# Side-chain replacements in a minibinder against a Bacillaceae ACT domain-containing protein

The surface covered by this 78-residue minibinder lies on an ACT domain-containing protein from Bacillaceae. It is formed by several strands and their adjoining loops, and mixes aromatic and sulfur-containing side chains with charged ones.

Target sequence: MPNQLQYSLKTQFSFCVSDKKLSCILSEIANQGININGYEQSVFPTKRNFNMVRLVPGTTESQTKDDYYTVIAILRDFGVCFNQKKVIQILDLPAGVPGQINTIFGALWCKVDVFSIYIGENDSLYLDVSDNHKAICKLSQDPIKQCPKNC

Starting binder sequence: DDSGKVEIWVFKDDEEDSLGIYLKFPDGGKKEVHISGLKEFLKNSGDDDFNESIKKLLKKEFKDLDDKIIERILKMLQ

In silico complex, binder last:
């Protein structure tokens, strides 16, 4: 791991929505020319045909005001309740080097709540955690220390 | 009870006239409040507006729920 963590804070939109409405939302985001740099989707546990979605608009390098406000407008037009949250975008991970998820999750799981880790464009990773500052501090250590475990 | 440690997911289903609020707590606990017949629920709440009706429901269903979490939920419903 490099001595200096390369990261950015990006706005994540999270929302729960039906299959049909999700398809319409994704189509409208595409029709308006908005890139999705990070995306995670899973089945909502208690309502059939509903999805839990995490979505980071923009590119690896930038998230513009147009990216941000266009997504807000689309979600509001479809009547979707959503949350906006700063998530950690991990940058410059070495391509083809194994163990990146192990290093990141292994350092964090006993220190913060890790709600999600998902892959973004250009081999970036997004971290949705309970405490961004604490997570960044742990990942900035040299060397990065693992939580105690017995495998 | 830091508000950043509770995961909050909210959905509205306009076809079913329903609202769902799903909370995941740090201890692994999960709670959901589901309102069927949302329009009728709001009529029966008297003079309260939408946010106040939801706030009263959340306080009724979750006696010890942190007010900061309630405020986060209401913000998502705007």
């Amino acid at each position: 791991m490099p001595n200096q963590l390369q990261y950015s804070l990006k706005t994540q939109f999270s929302f729960c929505v039906s299959d049909k409405k999700l398809s319409c939302i994704l189509s409208e985001i595409a029709n308006q020319g908005i890139n999705i740099n990070g995306y995670e989707q899973s089945v909502f546990p208690t309502k059939r045909n509903f999805n839990m979605v995490r979505l980071v608009p923009g590119t690896t390098e930038s998230q513009t005001k147009d990216d941000y406000y266009t997504v807000i407008a689309i979600l509001r037009d479809f009547g979707v309740c959503f949350n906006q949250k700063k998530v950690i975008q991990i940058l410059d991970l070495p391509a083809g080097v194994p163990g990146q998820i192990n290093t990141i999750f292994g350092a964090l799981w006993c220190k913060v709540d890790v709600f999600s880790i998902y892959i973004g464009e250009n081999d970036s990773l997004y971290l949705d955690v309970s405490d961004n500052h604490k997570a960044i501090c742990k990942l900035s250590q040299d060397p990065i220390k693992q939580c105690p475990k017995n495998c | 009870d830091d508000s950043g440690k509770v995961e909050i997911w909210v959905f509205k289903d306009d076809e079913e006239d329903s609202l769902g609020i799903y909370l995941k707590f740090p201890d692994g606990g999960k709670k959901e409040v589901h309102i069927s017949g949302l329009k009728e629920f709001l009529k029966n709440s008297g003079d309260d507006d939408f946010n106040e009706s939801i706030k009263k429901l959340l306080k009724k269903e979750f006696k010890d729920l942190d007010d900061k979490i309630i405020e986060r939920i209401l913000k998502m419903l705007q």

The binder's first strand lies across this surface, with further contacts from its neighbouring strands and last helix. Each mutant is compared with its parent, the best design up to that point. All structures and changes in binding are computed predictions, not measurements.

## 1. Binder positions 5 and 9

Relative to the parent, replacing lysine 5 with methionine and tryptophan 9 with tyrosine greatly weakens the predicted association. In the parent, Lys5 only grazes the target from a loop, whereas Trp9, on the first strand, rests against target Ser14, Phe15, Met52, Val53 and Arg54. The mutant cannot be placed reliably. Tyrosine's smaller ring may cover this patch poorly, although the two replacements are not separated.

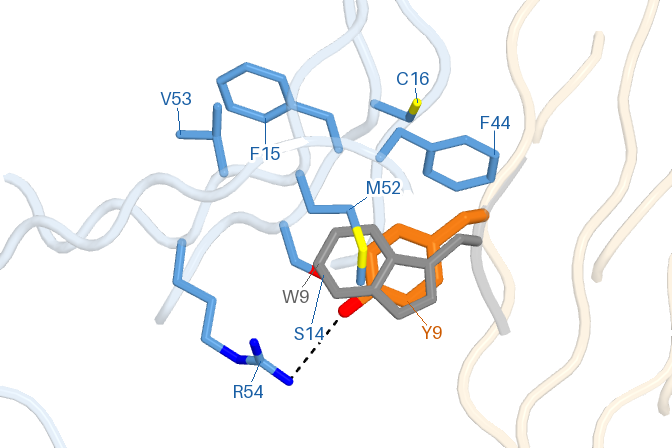
Tryptophan 9 to tyrosine near target Phe15, Met52 and Arg54, with the old side chain gray, the new one orange and target residues blue. Only one of the repeated predictions is pictured each time, with dashes for its possible hydrogen bonds; the description keeps to bonds found in a majority of the models.

## 2. Binder positions 11 and 32

With phenylalanine 11 to histidine and glutamate 32 to proline, predicted affinity sinks below the parent's. His11 keeps the first-strand contacts with target Cys16, Phe44, Lys47 and Phe50, but brings polarity to a largely hydrophobic site. Pro32 loses the hydrogen bond to target Thr46 and may distort the third strand. Binder Asp13 also loses its salt bridge to target Lys47.

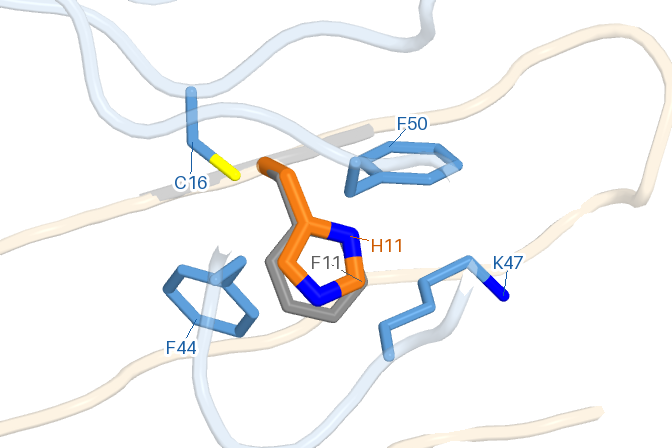
Phenylalanine 11 to histidine among target Cys16, Phe44, Lys47 and Phe50.

## 3. Binder positions 7, 11, 32 and 76

A mutant combining glutamate 7 to alanine, phenylalanine 11 to leucine, glutamate 32 to glutamine and methionine 76 to leucine is predicted to bind far more loosely. No dependable complex emerges. In the parent, Glu7 pairs with target Arg54 and lies against Phe115, while Met76, in the last helix, meets target Phe82 and Asn83. Alanine cannot form that salt bridge, one possible cause among several.

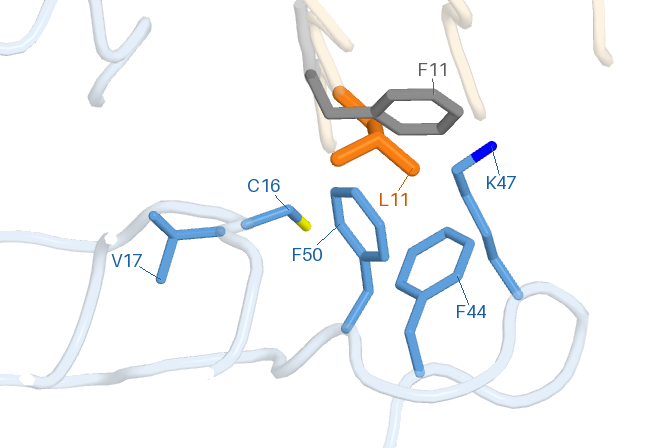
Phenylalanine 11 to leucine beside target Cys16, Phe44 and Phe50.

## 4. Binder positions 11 and 12

Replacing phenylalanine 11 with leucine and lysine 12 with arginine leaves the modelled association essentially unaltered. Leu11 reaches the same target residues as phenylalanine, and Arg12 lies on target Cys81 as lysine does. Binder Trp9 gains target Cys16, while binder Glu32 loses its hydrogen bond. Position 11 apparently needs no aromatic ring, so Leu11 alone is unlikely to explain mutant 3.

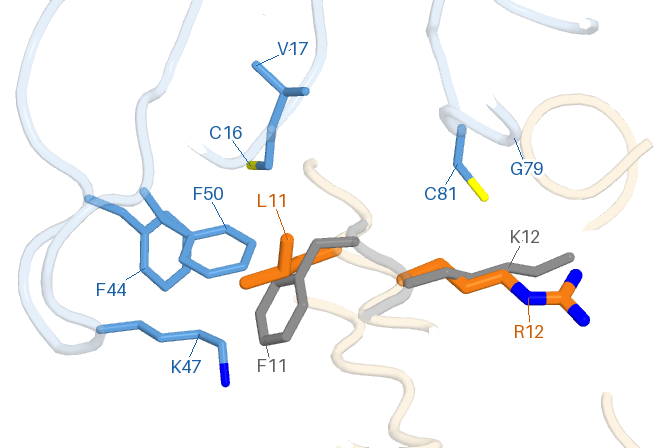
Phenylalanine 11 to leucine and lysine 12 to arginine, with target Phe44, Phe50 and Cys81.

## 5. Binder positions 9 and 76

With tryptophan 9 to isoleucine and methionine 76 to valine, affinity probably falls far below the parent's. The binder's placement becomes uncertain. Both new side chains are shorter and branch close to the backbone, and isoleucine offers nothing like the flat indole face that spans the target strands around Phe15 and Met52.

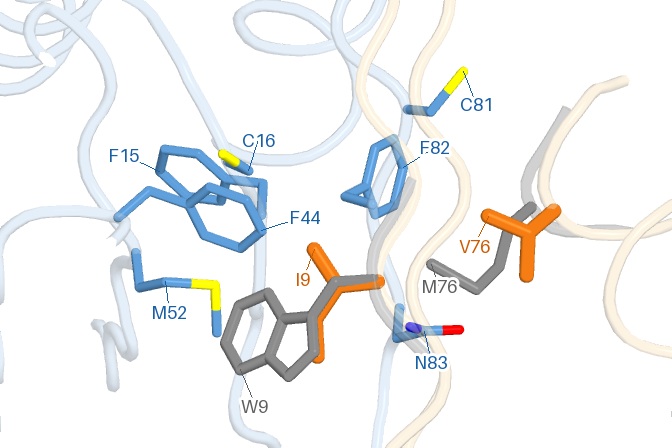
Tryptophan 9 to isoleucine and methionine 76 to valine, with target Phe15, Met52, Phe82 and Asn83.

## 6. Binder positions 9 and 11

The mutant carrying tryptophan 9 to aspartate and phenylalanine 11 to glutamate is expected to bind much more loosely. Again, no trustworthy arrangement is found. Carboxylates replace the rings that cover target Met52, Phe44 and Phe50. Burying charge there is probably costly, even with target Arg54 and Lys47 nearby.

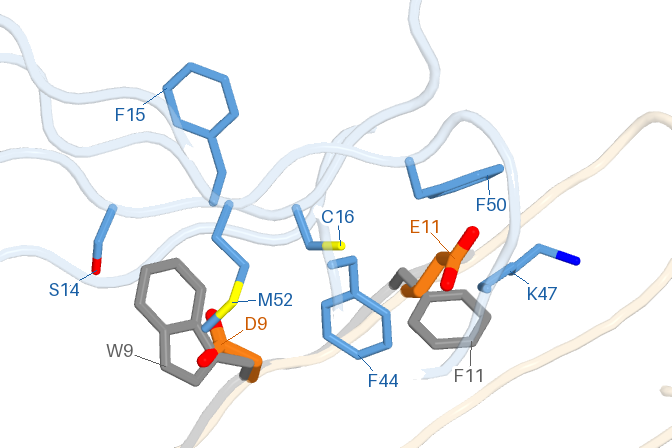
Tryptophan 9 to aspartate and phenylalanine 11 to glutamate, laid onto the parent's pose near target Phe44, Phe50 and Met52.

## 7. Binder position 78

Replacing glutamine 78 with asparagine makes little difference to the predicted association. Neither amide holds a persistent target contact from the end of the chain, which fits the lack of effect. The parent is retained.

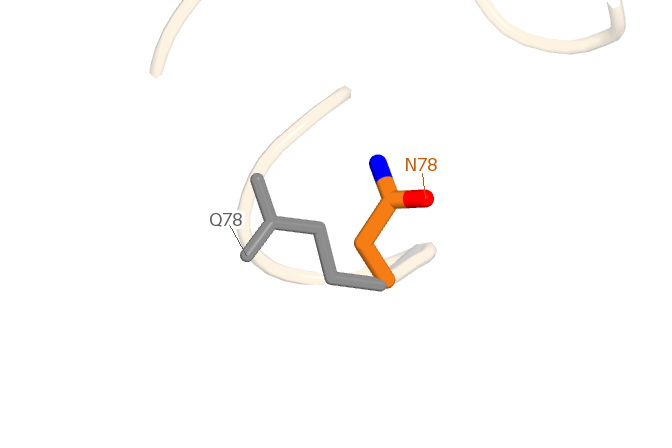
Glutamine 78 to asparagine, with no target residue close enough to be drawn.

## 8. Binder positions 11 and 76

With phenylalanine 11 to leucine and methionine 76 to valine, affinity probably stays level with the parent's. Leu11 again preserves its contacts, and Val76 touches target Cys81 as well as Phe82 and Asn83. The changes at binder Trp9 and Glu32 seen in mutant 4 recur, and binder Glu7 approaches the like-charged target Asp128. Since Val76 is tolerated here, losing Trp9 is the likelier cause in mutant 5.

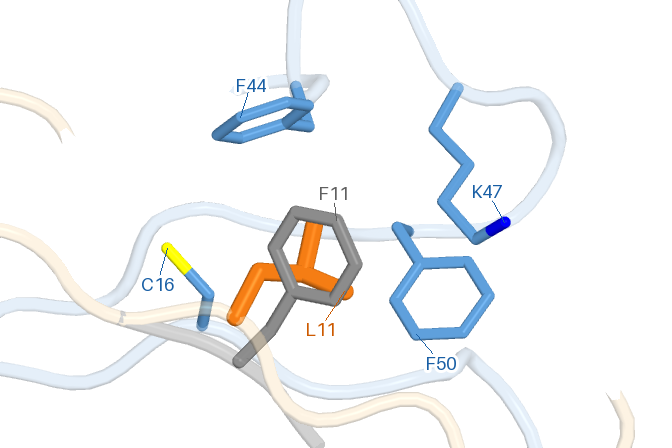
Phenylalanine 11 to leucine among target Cys16, Phe44, Lys47 and Phe50.

## 9. Binder position 5

The lysine 5 to arginine mutant is predicted to bind more tightly. Lysine merely brushes target Asp113, Phe115 and Ser130, whereas arginine settles against Asp113 and forms a salt bridge. Its longer reach and broad guanidinium group plausibly suit this loop carboxylate. The gain belongs to this single replacement, and the mutant becomes the parent.

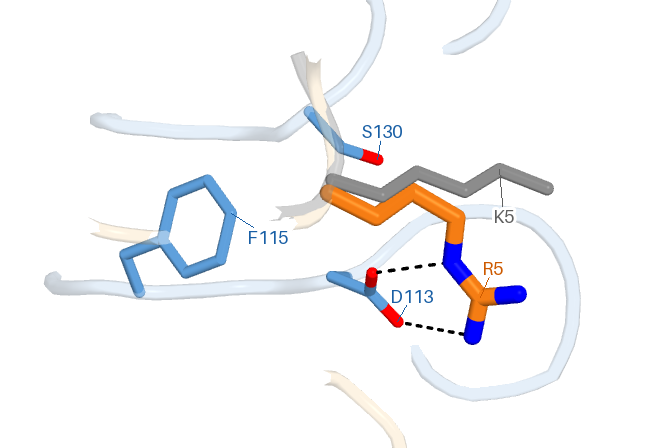
Lysine 5 to arginine beside target Asp113, Phe115 and Ser130.

## 10. Binder positions 9, 14, 16 and 76

Together, tryptophan 9 to phenylalanine, aspartate 14 to glutamate, glutamate 16 to tyrosine and methionine 76 to asparagine sharply weaken the predicted association. The complex is too uncertain to inspect. In the parent, loop residues Asp14 and Glu16 form salt bridges with target Lys21 and Lys47, respectively. Tyr16 removes one of those charges, and Phe9 shrinks the central ring, but their shares are unknown.

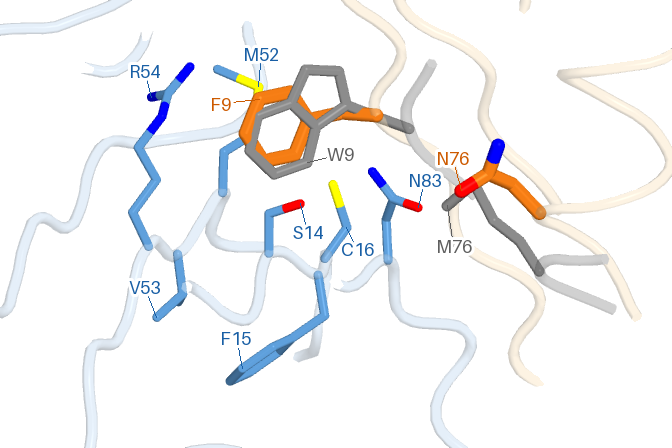
Tryptophan 9 to phenylalanine and methionine 76 to asparagine, with target Phe15, Met52, Arg54 and Asn83.

## 11. Binder positions 9, 22, 26 and 32

With tryptophan 9 to isoleucine, tyrosine 22 to methionine, proline 26 to arginine and glutamate 32 to histidine, predicted affinity drops far below the parent's. The binder shifts, and Ile9 only skims target Phe15, Cys16 and Asn83. Met22, on the second strand, trades target Phe44 for Met52, and His32 trades its hydrogen bond for contact with target Pro45. Arg26 reaches target Asp113 but approaches the positive Lys134, while binder Arg5 loses its salt bridge. The shift is consistent with Trp9 anchoring the binder.

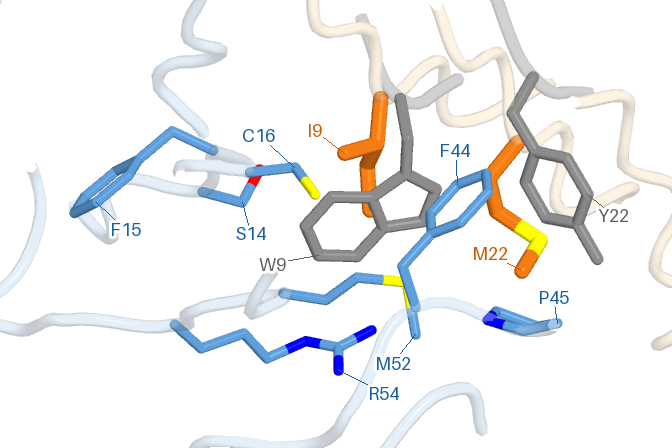
Tryptophan 9 to isoleucine and tyrosine 22 to methionine, with target Phe15, Phe44, Pro45 and Met52.

## 12. Binder positions 13 and 16

The mutant with aspartate 13 to serine and glutamate 16 to lysine is expected to bind more loosely. Both original carboxylates pair with target Lys47, and Asp13 also lies against Phe50. Neither new residue keeps a stable contact, and binder Asp14 lets go of target Lys21. This lysine-bearing edge appears to prefer acidic partners.

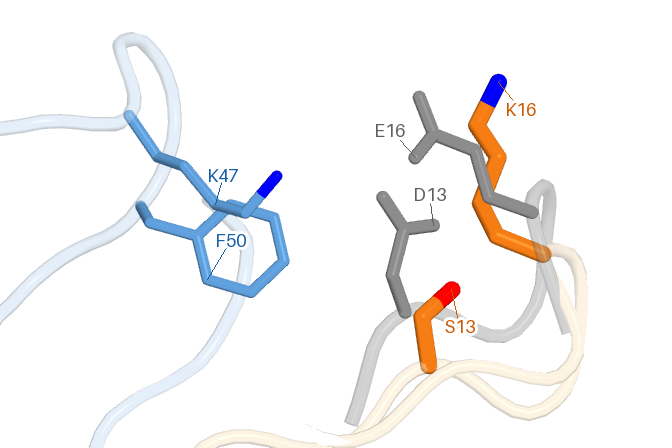
Aspartate 13 to serine and glutamate 16 to lysine near target Lys47 and Phe50.

## 13. Binder positions 11 and 67

Replacing phenylalanine 11 with valine and aspartate 67 with glutamate strengthens the predicted association. Val11 keeps target Cys16, Phe44 and Phe50 but no longer reaches Lys47, and position 67, in the last helix, stays off the interface. Binder Tyr22 loses target Pro45, and binder Glu32 loses its hydrogen bond. The contacts do not explain the gain, although valine generally suits strands and glutamate helices. Both replacements are carried forward.

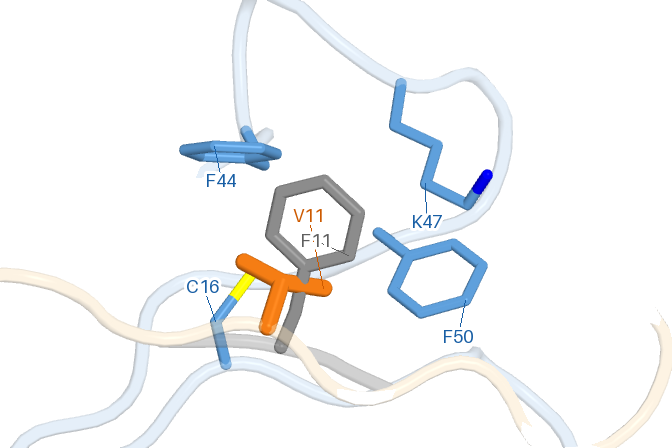
Phenylalanine 11 to valine among target Cys16, Phe44, Lys47 and Phe50.

## 14. Binder positions 16 and 22

With glutamate 16 to tryptophan and tyrosine 22 to valine, affinity probably sinks far below the parent's. No convincing bound structure results. Trp16 cannot form a salt bridge with target Lys47, and valine is probably too short to replace the ring lying on target Phe44 and Thr46. Either loss could be responsible.

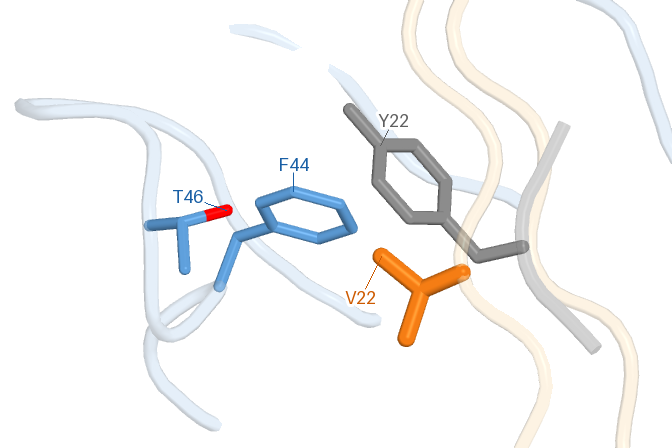
Tyrosine 22 to valine beside target Phe44 and Thr46.

## 15. Binder positions 13 and 76

The mutant with aspartate 13 to methionine and methionine 76 to serine is predicted to bind more loosely. Met13 still lies against target Lys47 and Phe50, but without the salt bridge. Ser76 shows a backbone hydrogen bond with target Phe82, yet loses the packing against Phe82 and Asn83. Charge at 13, nonpolar bulk at 76, or both seem to matter.

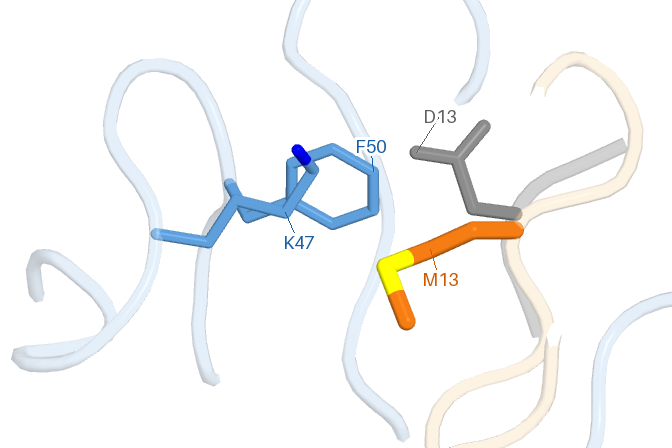
Aspartate 13 to methionine near target Lys47 and Phe50.

## 16. Binder positions 20, 22, 77 and 78

Together, glycine 20 to isoleucine, tyrosine 22 to tryptophan, leucine 77 to phenylalanine and glutamine 78 to asparagine strengthen the modelled association. On the second strand, Ile20 lightly touches target Phe44 and Lys47, and Trp22 covers Phe44 and Pro45. Phe77 rests on target Cys81, which leucine only grazes. Asn78 lies against target Phe82 and hydrogen-bonds to its backbone. Binder Trp9 and Glu32 also regain target Val53 and Thr46, respectively.

Fuller coverage of both target loops may account for the gain, but no single replacement can be credited, and Asn78 alone is neutral in mutant 7. All four are carried forward.

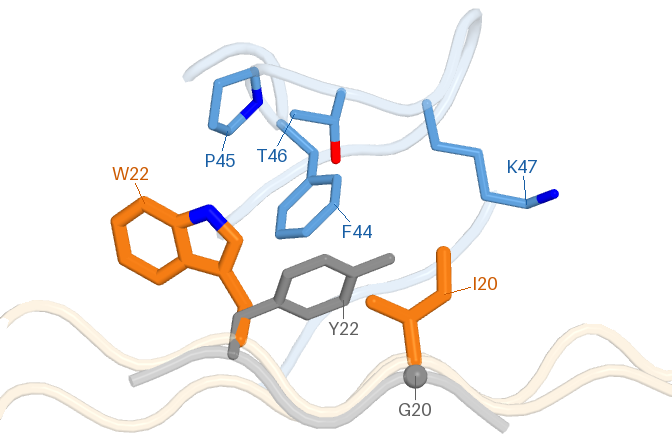
Tyrosine 22 to tryptophan and glycine 20 to isoleucine, with target Phe44, Pro45, Thr46 and Lys47.

## 17. Binder positions 51 and 69

With asparagine 51 to lysine and isoleucine 69 to valine, predicted affinity stays about level with the parent's. These positions, in the second and third helices, have no lasting target contact before or after. Neither replacement is kept.

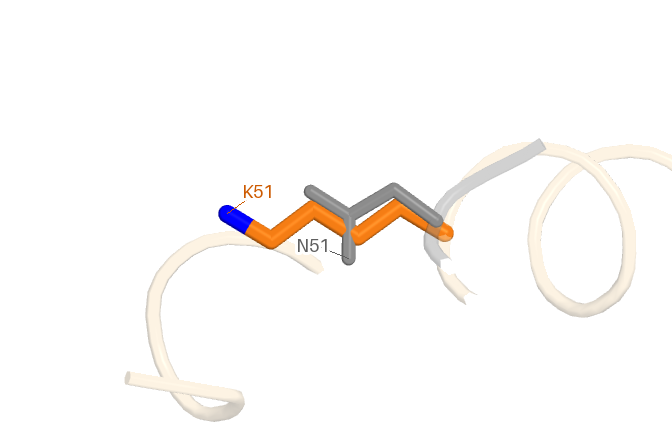
Asparagine 51 to lysine, with no target residue near enough to be drawn.

## 18. Binder positions 13, 16, 32 and 78

A mutant combining aspartate 13 to serine, glutamate 16 to glutamine, glutamate 32 to leucine and asparagine 78 to aspartate is expected to bind more loosely. Ser13 disengages, and Gln16 offers target Lys47 only a hydrogen bond. Leu32 cannot hydrogen-bond to target Thr46, and Asp78 leaves target Phe82 for a glancing contact with Arg76. Binder Glu15 takes over target Lys21 from Asp14, but this apparently does not offset the combined losses.

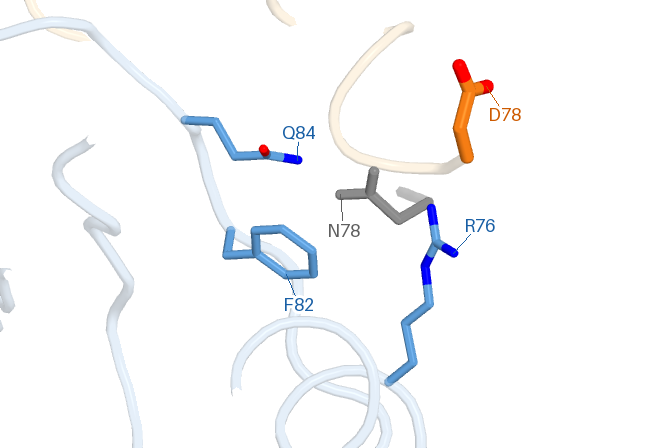
Asparagine 78 to aspartate near target Arg76, Phe82 and Gln84.

## What the target asks of a binder

The best design is mutant 16, which carries Arg5, Val11, Ile20, Trp22, Glu67, Phe77 and Asn78. Its interface is modelled with confidence, and it is predicted to bind far better than the starting design.

Final binder sequence: DDSGRVEIWVVKDDEEDSLIIWLKFPDGGKKEVHISGLKEFLKNSGDDDFNESIKKLLKKEFKDLDEKIIERILKMFN

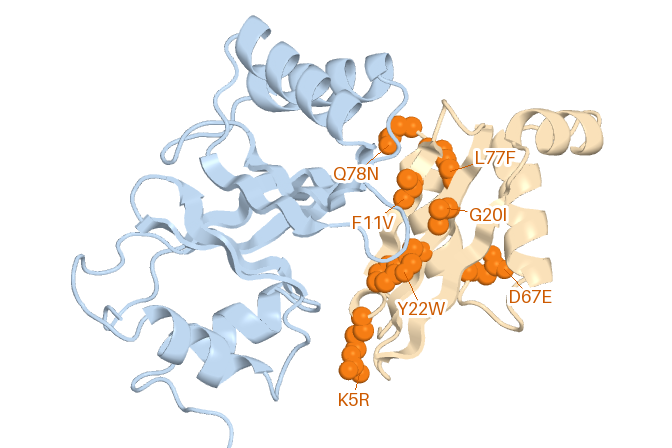
The final complex, with the target pale blue, the binder pale orange and side chains that differ from the start as orange spheres.

The predictions favor tryptophan at binder position 9, over the target strands bearing Phe15 and Met52. Every mutant lacking it fares far worse, though none changes it alone. Position 11 suits a hydrophobic side chain, which can be as small as valine, against target Cys16, Phe44 and Phe50. A large aromatic at 22 covers target Phe44 and Pro45. Around target Cys81 and Phe82, the favored arrangement is a nonpolar residue at 76, phenylalanine at 77 and asparagine at 78, although these are supported only in combination.

Around this core, the predictions favor complementary charges: arginine at binder position 5 for target Asp113, glutamate at 7 for Arg54, aspartate at 14 for Lys21, and carboxylates at 13 and 16 for Lys47. Only the benefit of Arg5 is isolated, and the hydrogen bond from binder Glu32 appears dispensable. The changes to avoid, on these predictions, are shrinking Trp9, making position 11 polar, losing the ring at 22 and removing the acids that face target Lys47.